Q: The target is a B30.2/SPRY domain-containing protein from Otophysi.

Target sequence: GSLQFSRFLQRGFTLDLNTAHKHLRLSDSNRVISYTGTDQLYPDHPARFECFLQVLCRESVCGCCYWELEWSGKYGVRITVSYKSISRKGLGDECVFGYDDQSWSLICSPRRYSFWHNKIETRLAGKSISSRIGVFVDHSAGTLSFYSVSDTMSLIHTVQTTFTQPLYPGFWNRLMRDPTHNALSCMINL

Starting minibinder: DDDDDDDEKDIKELKKEINNLFDIIKQLYGLLKKLDDGDDEEKKKKIKIKLAFYIFQFIEPFQVFKDYGPYDEELDEKYDEAKEIQKEILQ

Predicted complex (target, then binder):
Amino acid sequence: GSLQFSRFLQRGFTLDLNTAHKHLRLSDSNRVISYTGTDQLYPDHPARFECFLQVLCRESVCGCCYWELEWSGKYGVRITVSYKSISRKGLGDECVFGYDDQSWSLICSPRRYSFWHNKIETRLAGKSISSRIGVFVDHSAGTLSFYSVSDTMSLIHTVQTTFTQPLYPGFWNRLMRDPTHNALSCMINL
Amino acid sequence: DDDDDDDEKDIKELKKEINNLFDIIKQLYGLLKKLDDGDDEEKKKKIKIKLAFYIFQFIEPFQVFKDYGPYDEELDEKYDEAKEIQKEILQ
Repeated sequence: GSLQFSRFLQRGFTLDLNTAHKHLRLSDSNRVISYTGTDQLYPDHPARFECFLQVLCRESVCGCCYWELEWSGKYGVRITVSYKSISRKGLGDECVFGYDDQSWSLICSPRRYSFWHNKIETRLAGKSISSRIGVFVDHSAGTLSFYSVSDTMSLIHTVQTTFTQPLYPGFWNRLMRDPTHNALSCMINL
Repeated sequence: DDDDDDDEKDIKELKKEINNLFDIIKQLYGLLKKLDDGDDEEKKKKIKIKLAFYIFQFIEPFQVFKDYGPYDEELDEKYDEAKEIQKEILQ
């Protein structure tokens, strides 16, 4: 249960404003992401994602680490761990979480989960959908696991690989139909 | 059954979303194609950035529709067109 992960619980992550796409609003001391459709007037920065609605956390995930986050939004979100070296300024796959070999992403929507790495989708049918996701990393073992967290914890997906760089939590606000849809609320709360 | 009704409503909403995104893609592509060779390269770059963004926002919901929705030849053709635009702007 939850006691088993308390020994690996890392302190909360904060979002790195210098990486945030200019249309993402960071609030609650850089722990909440929301999409506004409005330029937040962030200064230019080499680390800022220019094309895609993405942001990285400031803190790395090394060793054994477990954290949880709350998400909301009709269209879903991407919950990612990524190497810091992921491209920030391109127009293609090299900048998109889950579409490159530098990032691993769980797409969460109200209806289903799917997992993406290196542009390969793994569909995750029959999972209990929750607004709260737990993420576990054992960096030296190459383990990444995602959990649906409600009254109980249910495993969504586990990946075995080799991690060669420090990992950073990252997020993408997935679906944006129309900038004029003021009711679109896609939030990630760390 | 309530699950079946919810699925049908979600698929209809998803198709509407896909069509709206495609309309945005077509509008942006039209703007890009109207620019002369001598036009501002910075203006072209800004349009390409928006195109790349909306094409990625279009591809994923289209794939969900392919998996869970009915066969739809018109949406397949829109997908092919969006992918051709994507190839063009990545050159």

A: All structures and binding outcomes here are computed predictions, with nothing measured experimentally.

Q: How does the binder fare with I49N and F56Y?

A: It ranks far lower than the starting design, our baseline. On the binder's second helix, I49 rests against the target's E50, C51 and L91, while F56 nestles among the target's F52, V96, Y99 and W172. The variant has no reliable placement. Added polarity may disturb these largely nonpolar contacts, though either substitution could be responsible.

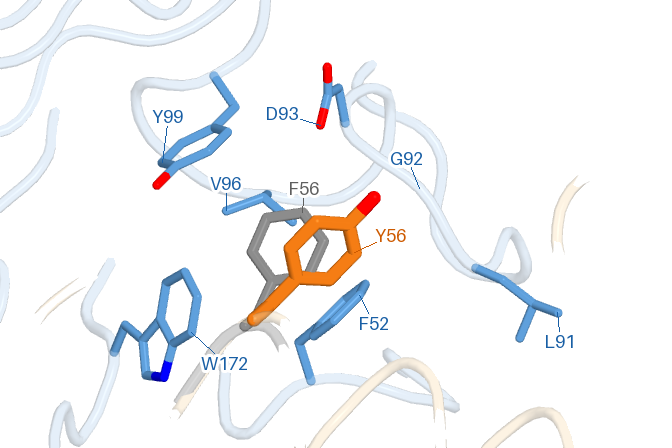
F56Y overlaid on the baseline pose, with the old side chain gray, the new one orange and target residues, including F52, Y99 and W172, blue. These views use one predicted model apiece and draw its polar contacts as dashes; the discussion ignores those that don't recur across predictions.

Q: What about F56R with Q63M?

A: This is a much poorer predicted binder, with no dependable pose. Q63 only grazes the target's R123, so the likelier cause is replacing the well-surrounded F56 ring with a long, positively charged side chain.

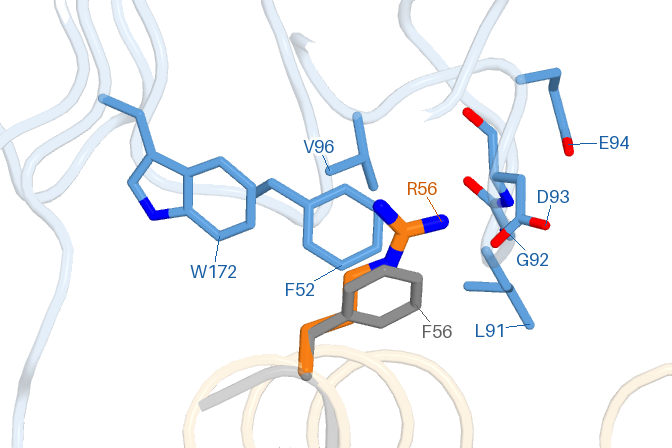
F56R overlaid on the baseline pose, near the target's F52, V96 and W172.

Q: And I49L with Q57F?

A: The pair is predicted to be very damaging, leaving the binder's position uncertain. Leucine branches differently from I49, and phenylalanine is bulkier than Q57, which lies against the target's L175. Both are hydrophobic, so shape may be the problem.

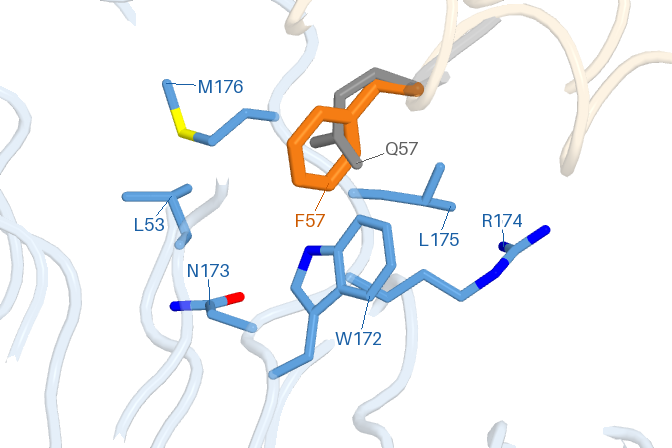
Q57F overlaid on the baseline pose, near the target's W172 and L175.

Q: What does F56E do alone?

A: It ranks far worse, and no convincing complex emerges. In this baseline, the ring's contacts with the target's F52, V96, Y99 and W172 appear too valuable to trade for a carboxylate.

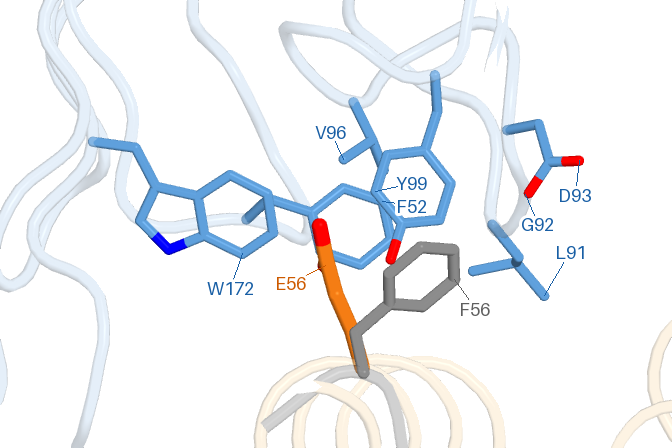
F56E overlaid on the baseline pose, near the target's F52, V96, Y99 and W172.

Q: How do E17Y and I89V compare?

A: They rank much lower, without a trustworthy pose. E17, on the first helix, lies against the target's Y75 and R177, whereas I89, on the third, just brushes its L91. Losing an acid near an arginine is a plausible cause, but an unproven one.

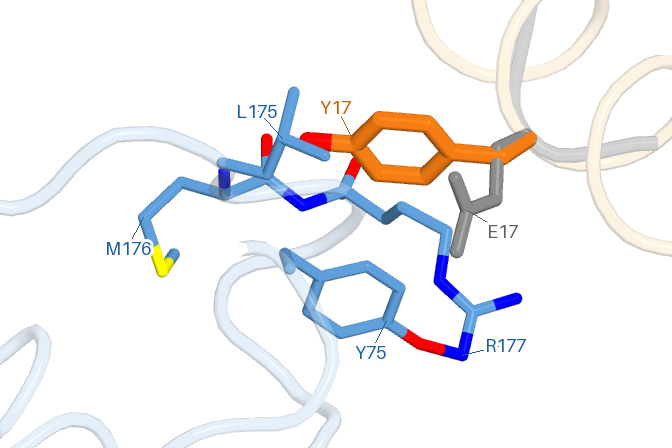
E17Y overlaid on the baseline pose, near the target's Y75 and R177.

Q: What happens with D10E and E17A?

A: Predicted binding is far poorer, and the placement is again unresolved. D10 has only slight contact with the target's R111, and glutamate preserves its charge. Alanine removes most of E17's side chain, which makes position 17 the stronger suspect.

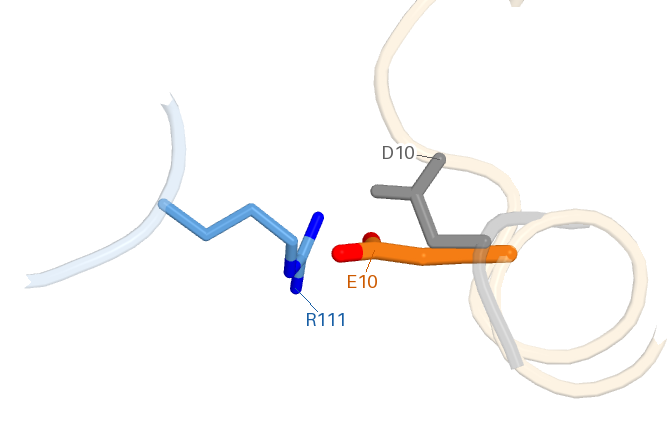
D10E overlaid on the baseline pose, near the target's R111.

Q: What about P61N, on the second helix?

A: It ranks higher and becomes the baseline. Proline only skims the target's R174, while asparagine hydrogen-bonds to the backbone of the target's L175 and touches M176. The binder's E60 stops leaning on R174. The gain may reflect the new contacts, or the removal of a proline, which interrupts a helix's backbone hydrogen bonding.

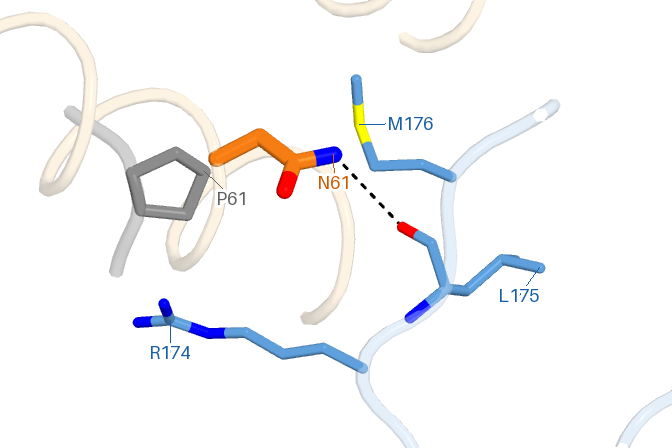
P61N beside the target's R174, L175 and M176.

Q: And F56E combined with N61I?

A: This is a better predicted binder, and both substitutions carry forward. E56 retains contact with the target's F52 and Y99, adding a hydrogen bond to Y99 and a salt bridge to R78. I61 gives up asparagine's contacts and settles against the target's Y75. The binder's A52, F53 and E60 also gain contact with the target's F52, H21 and W172, respectively.

F56E was very damaging with proline at 61, so its effect seems to depend on that neighbor. Neither substitution can take sole credit here.

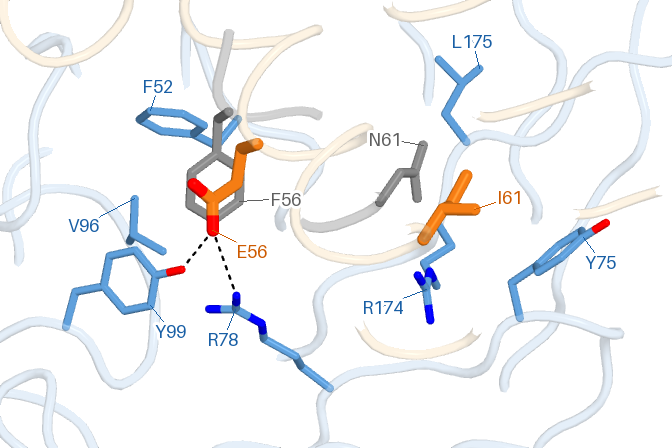
F56E and N61I among the target's F52, Y75, R78 and Y99.

Q: How does L35V with I49K do?

A: It ranks far worse. Loop position 35 has no lasting target contact either way, but K49 loses isoleucine's hold on the target's E50, C51 and L91. The binder shifts, bringing its V64 onto the target's Y75 while A52 and E60 part from the target's F52 and W172. Lysine seems a poor replacement for a compact hydrophobic anchor, even with an acid nearby.

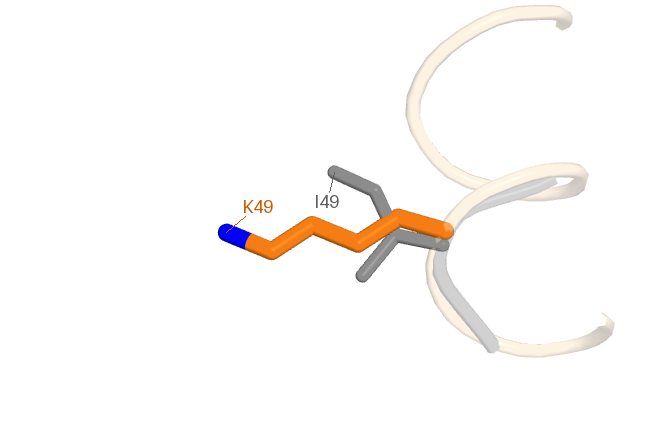
I49K, with the old binder overlaid on the new pose and no target residue close enough to draw.

Q: What is the effect of E60Y?

A: It is predicted to be severely damaging, with no reliable pose. E60 forms a salt bridge with the target's R78 and lies against W172 and R174. Tyrosine removes the charge and adds bulk between arginines, so this site probably needs an acid.

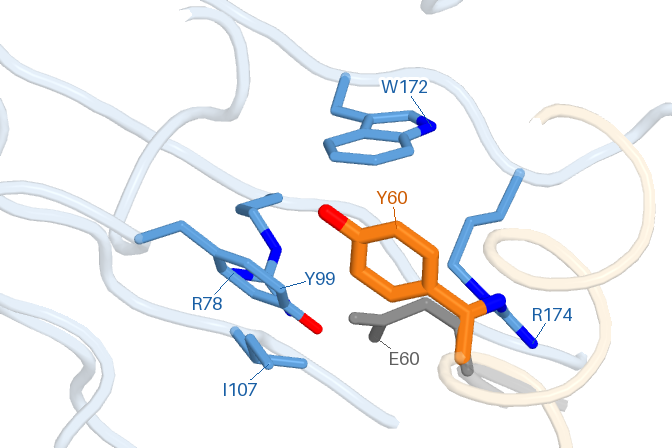
E60Y near the target's R78, W172 and R174.

Q: What about N20E and Q57E?

A: The variant ranks lower. Position 20, on the first helix, has no steady target contact before or after. Q57 rests on the target's W172 and L175, whereas E57 hydrogen-bonds to W172. The binder's F53 and E60 also lose touch with the target's H21 and W172. The new bond may not repay the lost packing.

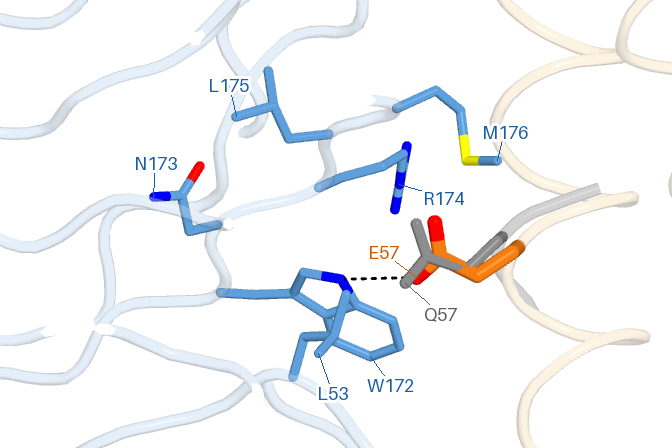
Q57E near the target's W172 and L175.

Q: And E17A with D67N?

A: These rank much worse and leave the complex poorly defined. E17 now only brushes the target's L175, M176 and R177, while D67 forms salt bridges with the target's R112 and R123. Asparagine keeps the size but not the charge, a likely cost, although E17A was also part of an earlier steep drop.

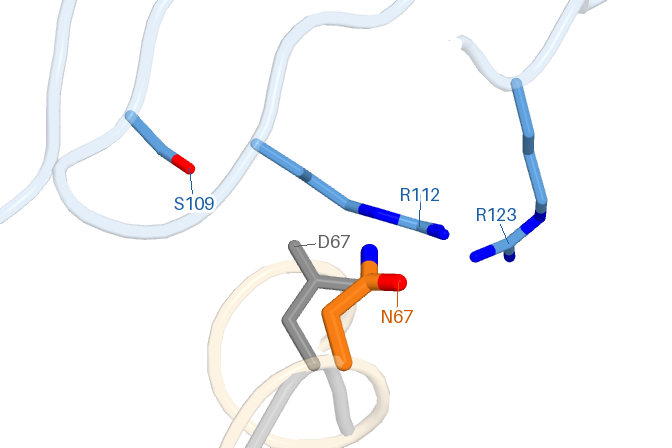
D67N overlaid on the baseline pose, near the target's R112 and R123.

Q: How do L14V and I89M fare?

A: They are predicted to be tolerated, ranking about level, so the baseline stays. Valine at 14, on the first helix, meets the target's Y75 as leucine does, and methionine at 89 still only grazes the target's L91. The binder's V64 gains contact with Y75, without evident benefit.

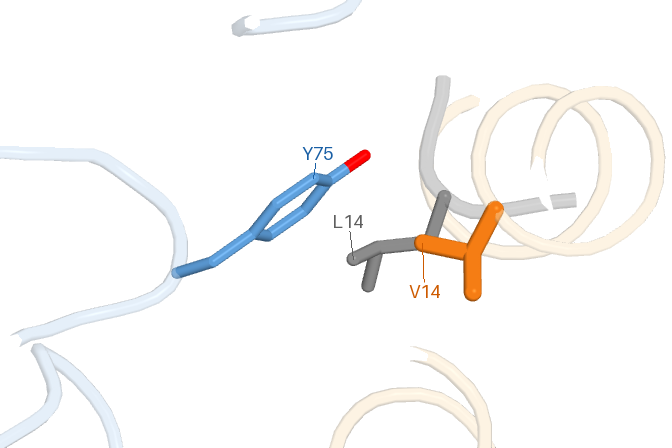
L14V beside the target's Y75.

Q: What do F53L and I59R do?

A: Together they are predicted to be advantageous, giving a new baseline. The binder's smaller L53 keeps contact with the target's L53 but gives up H21 and C51. I59 has no steady partner, whereas R59 forms a salt bridge with the target's D93 and both hydrogen-bonds to and lies along Y99. Those additions probably explain the gain, though neither substitution is tested alone.

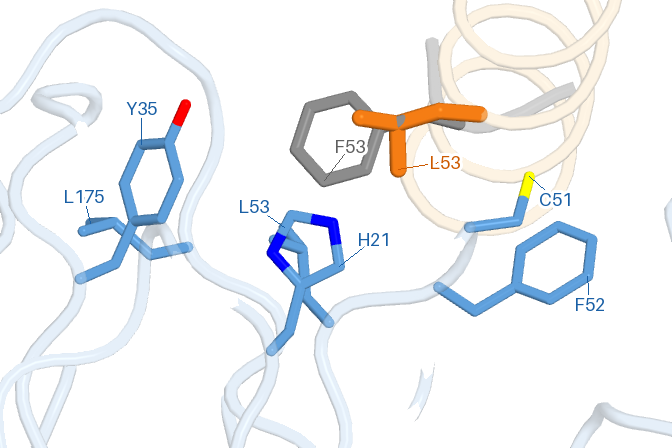
F53L near the target's H21, C51 and L53.

Q: What about I61V with D67Y?

A: The result is a far poorer predicted binder whose placement is uncertain. I61 has no persistent target contact in this baseline, while D67 lies against the target's R112 and forms a salt bridge with it. Tyrosine cannot preserve that charge pairing, which again suggests an acid is favored at 67.

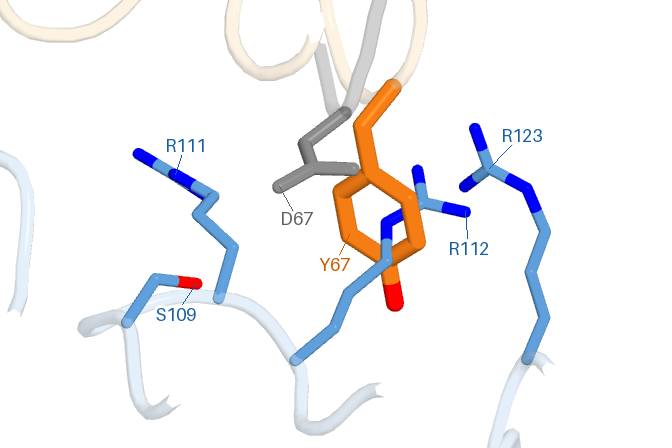
D67Y overlaid on the baseline pose, near the target's R112 and R123.

Q: And I49K with Q57E?

A: This variant ranks far lower. K49 again loses the target's E50, C51 and L91, and the binder shifts, separating its E56 from the target's F52. E57 trades glutamine's light contacts around the target's W172 and L175 for a salt bridge with R177, which apparently cannot make up for the losses.

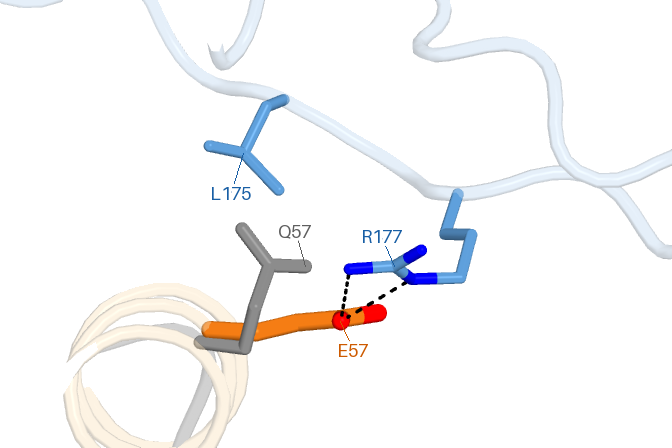
Q57E near the target's L175 and R177, with the old binder overlaid on the new pose.

Q: How does K45W compare?

A: It ranks about the same, and the baseline is unchanged. K45, on the second helix, scarcely reaches the target's E50. Tryptophan hydrogen-bonds to E50 and lies against both it and L91, but the binder's E56 loses contact with the target's F52. These effects may cancel.

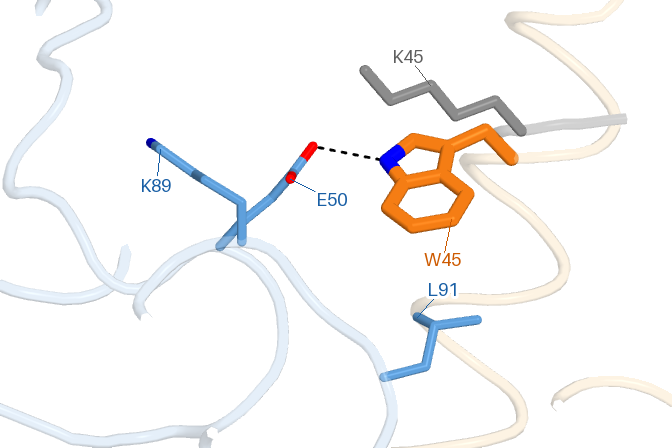
K45W near the target's E50 and L91.

Q: What happens with A52V and Q57K?

A: They rank far worse, with no dependable pose, so the baseline stays. A52 fits against the target's F52 and L91, where valine may be too bulky. Q57 lightly touches the target's L53, W172, L175 and M176, and lysine would bring positive charge near the target's R174 and R177. Either could be responsible.

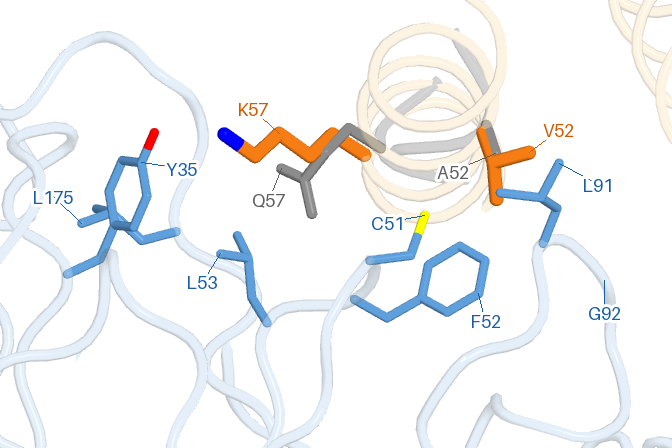
A52V and Q57K overlaid on the baseline pose, near the target's F52, L91 and L175.

Q: Which design ranks highest overall?

A: The one carrying F53L, F56E, I59R and P61I, the last reached through asparagine. It ranks far above the start, with a confidently predicted interface.

Its sequence: DDDDDDDEKDIKELKKEINNLFDIIKQLYGLLKKLDDGDDEEKKKKIKIKLALYIEQFREIFQVFKDYGPYDEELDEKYDEAKEIQKEILQ

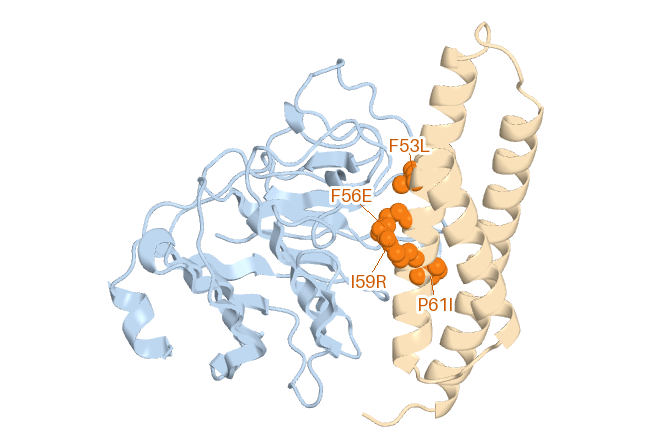
The final complex, with the target pale blue, the binder pale orange and side chains that differ from the start as orange spheres.

Q: What does this target want from a binder?

A: The predictions favor a second helix that is hydrophobic at one end of its binding face and charged further along. Isoleucine at 49, a small alanine at 52 and leucine at 53 cover the target's C51, F52, L53 and L91. Acids at 60 and 67 pair with the target's R78 and R174, and with R112, respectively. Arginine at 59 reaches the target's D93 and Y99.

Position 56, against the target's F52 and W172, depends on context: phenylalanine is favored with proline at 61, while glutamate works alongside isoleucine there, despite ending up near the target's like-charged D93. At the edges, the binder's D7 and E13 pair with the target's R111 and K74, and its L14 and V64 meet Y75.

The predictions argue against proline at 61, polar residues at 49 and losing the acid at 60 or 67. Replacing E17 or Q57, or enlarging A52, also looks risky. Apart from positions 60 and 61, these warnings rest on paired substitutions and are less certain.